# Fitting a minibinder to a CDI immunity protein

The binder covers a largely helical surface on a CDI immunity protein domain-containing protein from a marine sediment metagenome. Nonpolar side chains line this surface, with a strand along one side and acidic residues at its edges. The binder has 93 residues and three helices.

Target sequence: MGLEKRKFMTVGQIDATGVRGPHEKELDDISKAKYPIFVNLNKEKLNKIVTEELGGKIENIGFNEDWAITMEMFPEVNIHLAYSYFGDEFGDGIEAEFKCYFSGERVWWVPGEDSATYIDIIMDFMERMIKGKDPFEKSYNKLTDLMKKVLIQDDEHY

Starting binder: MSEEYSLSQLRRFLFFFHEFFEAKYERRIKRAKDPEEALRVILDVKAEFRGVIRELRDRVSDPKKRRLVDRFRRRFELFLDELFEEDLEERES

Structures and outcomes are computed, not measured: every effect reflects how a structure prediction rates the interface. Each variant makes swaps in the parent, the best binder so far, and replaces it only if predicted affinity is higher.

## Helix 1 and its neighbours

Problem 1. What does F20→N + K24→Q + F72→W do?

Solution. Predicted affinity is far lower. Binder F20 lies against target F74, D114, T117 and Y118, whereas asparagine keeps only Y118. Glutamine loses the salt bridge to target D114, and tryptophan only grazes target L143 and M147. Lost packing and charge pairing probably both contribute.

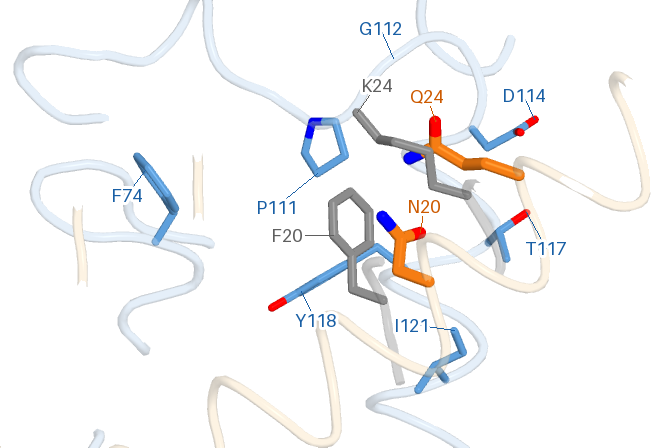
F20→N + K24→Q near target F74, D114 and Y118, with old side chains gray, new ones orange and target residues blue. These views use one predicted model apiece and draw its polar contacts as dashes; a bond that most other predictions lack is treated as absent in the text.

Problem 2. How does F17→A + H18→F + R27→A compare with the parent?

Solution. Its predicted affinity is lower. Binder A17 hardly reaches target F74, and A27 gives up salt bridges to target E113 and D114 and a hydrogen bond to T117. These losses seem to outweigh any benefit from F18 lying against target K142, L143 and L146.

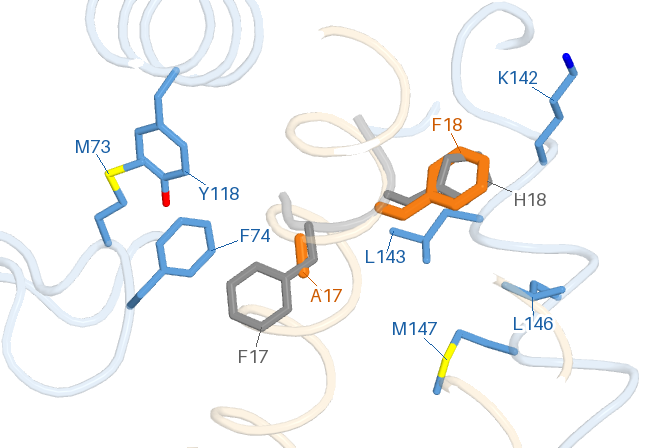
H18→F + F17→A beside target F74, K142, L143 and L146.

Problem 3. What follows from R12→H + D58→G + R59→L?

Solution. Predicted affinity is about the same. Histidine preserves the hydrogen bond to the backbone of target E53, and position 58 has no stable contact either way. Leucine keeps target P75 but loses the E76 salt bridge, which appears dispensable here.

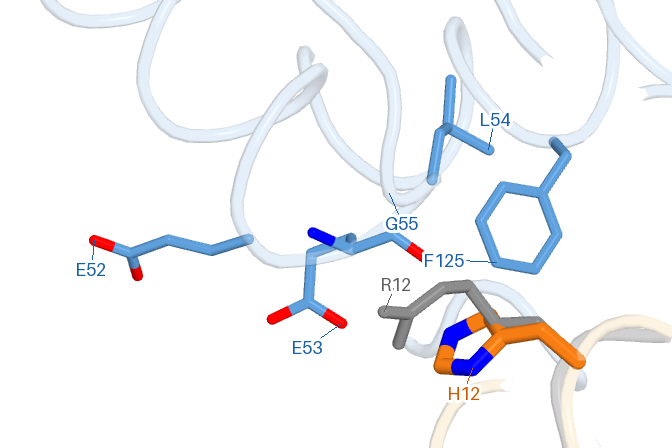
R12→H beside target E53 and L54.

Problem 4. Does H18→Y + K64→R + R75→A change the prediction?

Solution. Predicted affinity is essentially unchanged. Tyrosine adds contacts with target S139 and L151, arginine reaches target Y158, and alanine still meets target L146. Extra contacts alone evidently guarantee no gain.

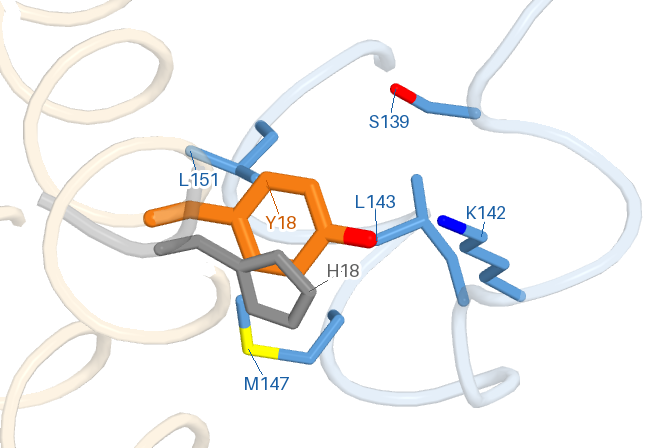
H18→Y among target S139, L143, M147 and L151.

Problem 5. What is the effect of F13→M + E22→D + K24→E?

Solution. The variant has lower predicted affinity. Methionine loses the ring's packing against target E72 and F74. Binder E24 puts a negative charge beside target D114, where lysine forms a salt bridge. Repulsion and looser packing plausibly outweigh the new bridge from D22 to target K142.

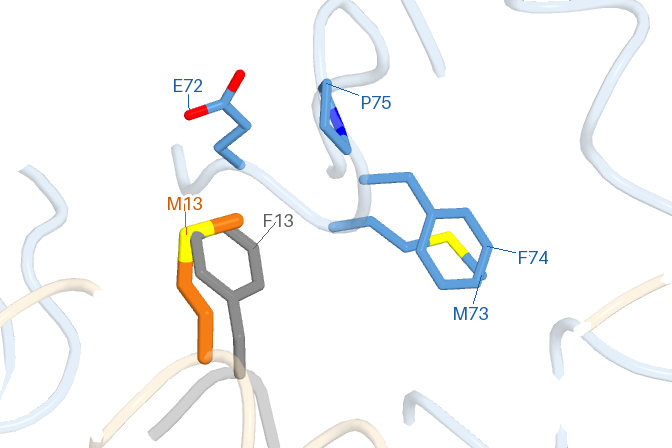
F13→M beside target E72, F74 and P75.

Problem 6. How does F16→V + H18→Y fare?

Solution. Predicted affinity is higher, and this variant becomes the parent. Valine keeps only target Y118 and I121 from phenylalanine's broad patch, while tyrosine hydrogen-bonds to target T144. Since H18→Y also appears in the neutral variant 4, the smaller valine may let helix 1 settle differently, though neither swap is tested alone.

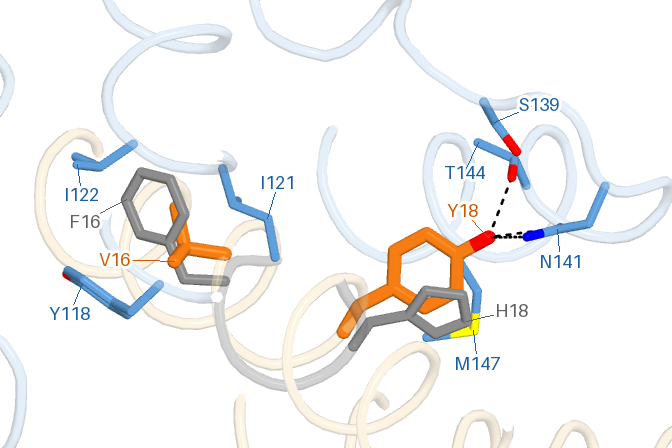
F16→V + H18→Y with target Y118, I121, T144 and M147.

## The target's helices and adjoining loops

Problem 7. What happens with E19→A + F72→L + F79→V?

Solution. Much lower predicted affinity results. Binder L72 keeps target M147 but loses L151, while A19 and V79 retain target I121 and L143, respectively. Shrinking all three side chains may loosen the fit, but the contacts do not fully explain so large a drop.

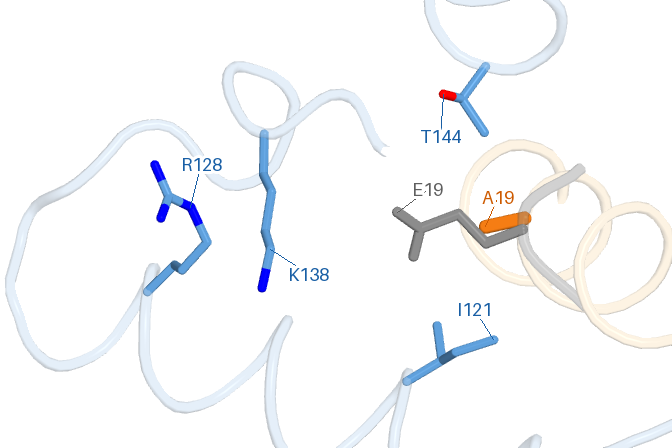
E19→A near target I121, R128 and K138.

Problem 8. Where does E19→D + R75→E leave the design?

Solution. Predicted affinity ends up lower. Aspartate gains a hydrogen bond to target S139 and a salt bridge to K142, and glutamate keeps target L146, M147 and V150. A carboxylate may suit that nonpolar patch poorly, and binder S8 and R12 also lose hydrogen bonds.

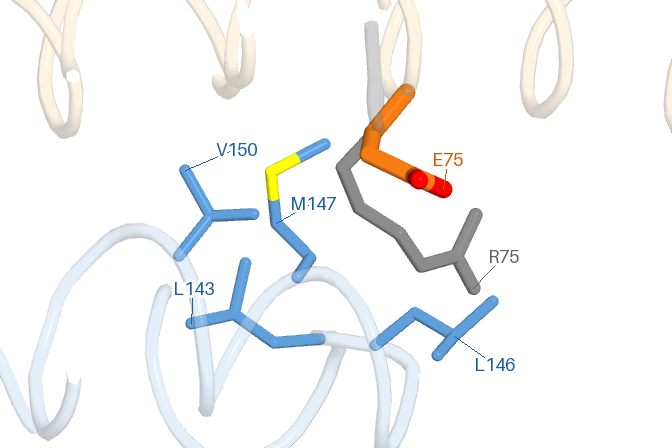
R75→E against target L146, M147 and V150.

Problem 9. What does Q9→K + R27→M + K64→I bring?

Solution. It brings far lower predicted affinity. Methionine cannot replace arginine's salt bridges to target E113 and D114 or its hydrogen bond to T117, a likely cost that echoes variant 2. Lysine bonds to the backbone of target E52, and isoleucine finds no lasting partner.

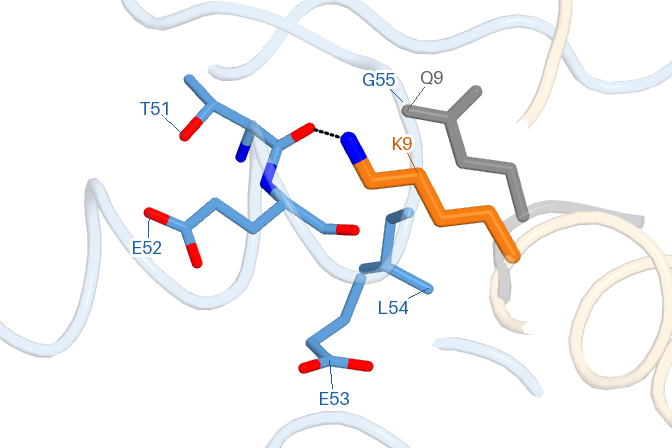
Q9→K beside target E52 and G55.

Problem 10. How does the parent respond to F17→L + K64→R + F79→I?

Solution. Predicted affinity moves higher, so all three swaps carry forward. Leucine and isoleucine preserve packing on target F74 and L143, respectively, suggesting that neither site needs a ring. New salt bridges, from binder R64 to target D154 and binder R12 to target E53, may supply the gain.

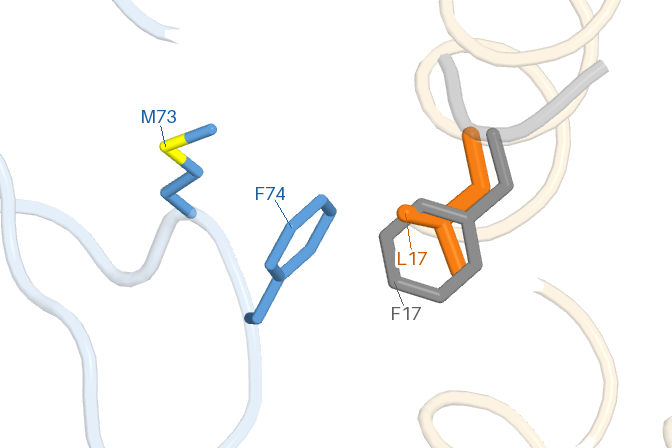
F17→L beside target M73 and F74.

## The target's strand and the helix 3 face

Problem 11. What comes of Y5→S + R59→H + F76→I?

Solution. Predicted affinity is much lower. Serine loses the hydrogen bond to target E72, and histidine trades a salt bridge with that same residue for contacts with target P75 and E76. Isoleucine still meets target M147. Releasing E72 at both points may be the main cost.

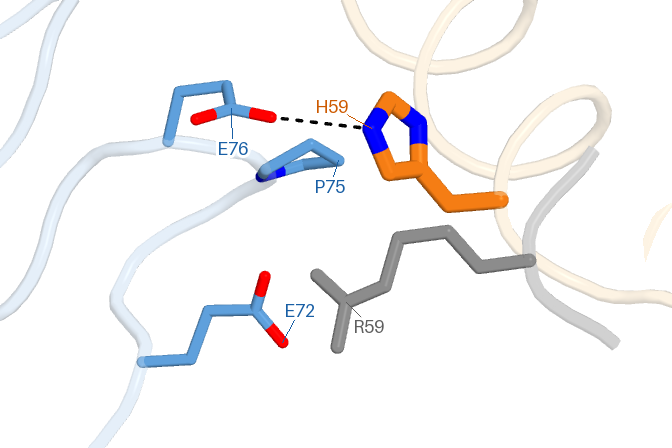
R59→H near target E72, P75 and E76.

Problem 12. How does F20→H + D34→S + I79→S compare?

Solution. The parent has the higher predicted affinity. Histidine keeps target F74, D114 and Y118 but loses M73 and T117. Binder S79 still touches target L143, and position 34 has no stable contact. More polar side chains probably suit these two packing sites less well.

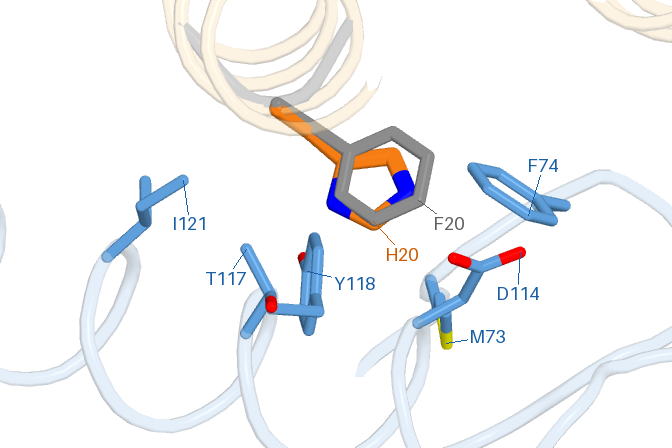
F20→H among target M73, F74, T117 and Y118.

Problem 13. What is the result of S2→L + R75→A + F76→Q?

Solution. Higher predicted affinity makes this the new parent. Binder L2 now rests against target E72 and P75, and its backbone hydrogen-bonds to E72, although binder Y5 loses its own bond there. Alanine retains target V150, while glutamine only brushes target M147. The newly engaged N-terminus is a plausible source of the gain, but is not isolated.

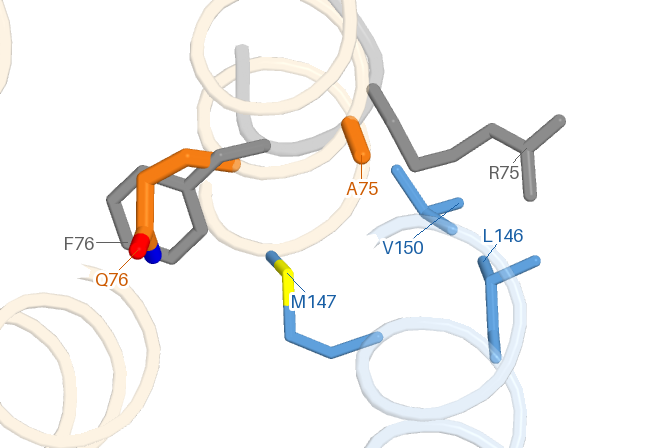
R75→A + F76→Q beside target L146, M147 and V150.

Problem 14. What does L14→Y + V52→S + E82→M change?

Solution. Predicted affinity comes out lower. Serine nearly loses target F74, tyrosine keeps target L151, and methionine reaches target K142. Thinner cover over F74 may be responsible, along with the lost hydrogen bond between binder Y18 and target T144.

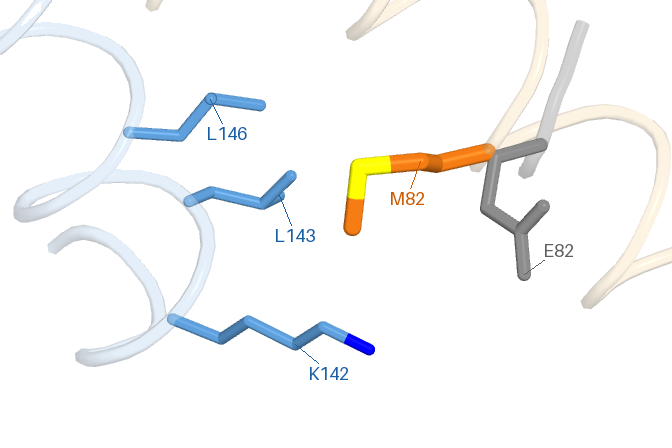
E82→M near target K142, L143 and L146.

Problem 15. How does R31→L + F72→L turn out?

Solution. This pair gives lower predicted affinity. Binder L31 loses the salt bridge to target E113, and L72 keeps target L151 but loses M147. As in variant 7, leucine seems too small to span both, though either swap could account for the drop.

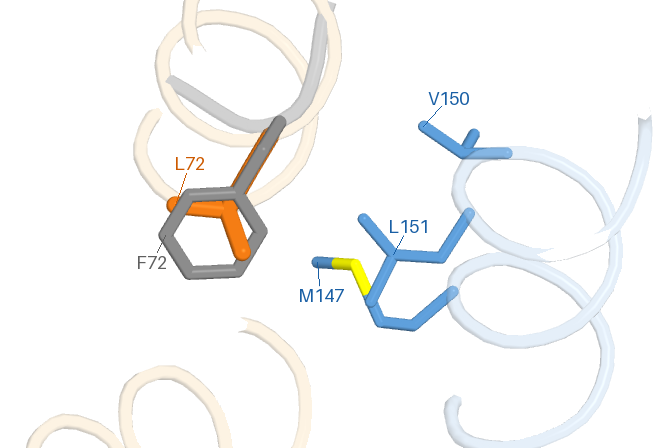
F72→L beside target M147, V150 and L151.

Problem 16. What follows from L7→G + L68→M + A75→P?

Solution. Predicted affinity holds about level. Position 7 has no stable contact, methionine lets go of target L151, and proline moves from target V150 to M147 and L151. These changes may offset each other. Glycine and proline usually destabilize helices, but no net penalty shows here.

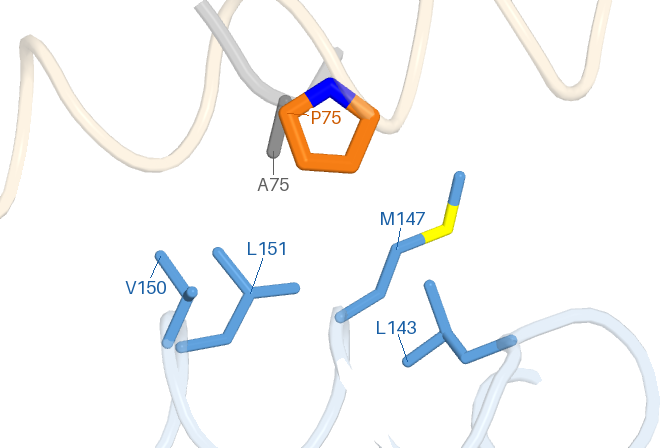
A75→P near target M147, V150 and L151.

Problem 17. What happens with F13→L + L14→F + R64→S?

Solution. Predicted affinity is lower than the parent's. Binder L13 only skims target M73, where phenylalanine sits snugly, and serine loses a salt bridge to target E156. Binder F14 keeps target L151, so the other two swaps are the likelier causes.

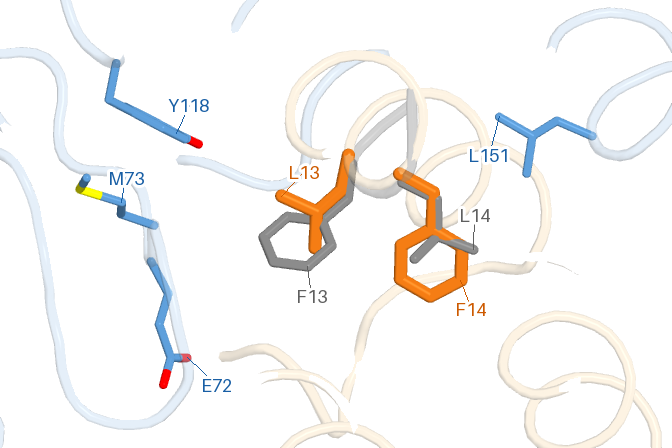
F13→L + L14→F with target M73, Y118 and L151.

## The whole interface

Variant 13 is the best design overall, with a confidently modelled interface and far higher predicted affinity than the start. It carries S2→L + F16→V + F17→L + H18→Y + K64→R + R75→A + F76→Q + F79→I.

Final binder: MLEEYSLSQLRRFLFVLYEFFEAKYERRIKRAKDPEEALRVILDVKAEFRGVIRELRDRVSDPRKRRLVDRFRRAQELILDELFEEDLEERES

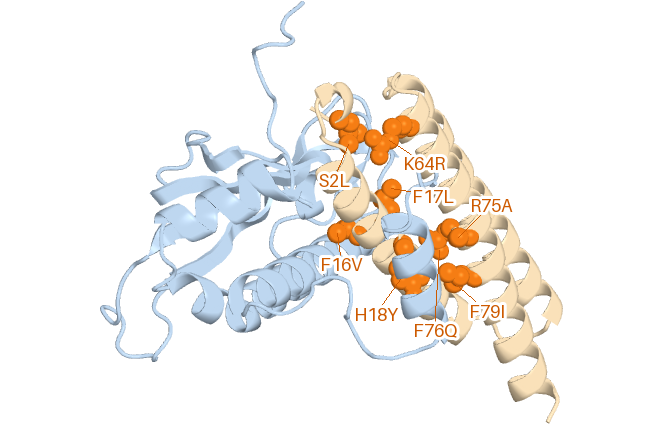
The final complex, with the target pale blue, the binder pale orange and side chains that differ from the start as orange spheres.

Because swaps always come in groups, preferences at single positions are inferences. The predictions favor phenylalanine at binder positions 13, 20 and 72, facing target M73, the F74 and Y118 patch, and the M147 and L151 patch, respectively. Aliphatic side chains suffice at binder positions 16, 17, 52 and 79, and tyrosine at 18 offers a hydrogen bond to target T144.

Around this nonpolar core, the predictions favor positive binder residues: K24, R27 and R31 near target E113 and D114, and R64 near the target's acidic tail. They also favor a hold on target E72, provided here by binder L2 and R59. They disfavor acidic side chains at binder positions 24 and 75, removing the charges at 27 and 31, and making the main packing residues very small or polar.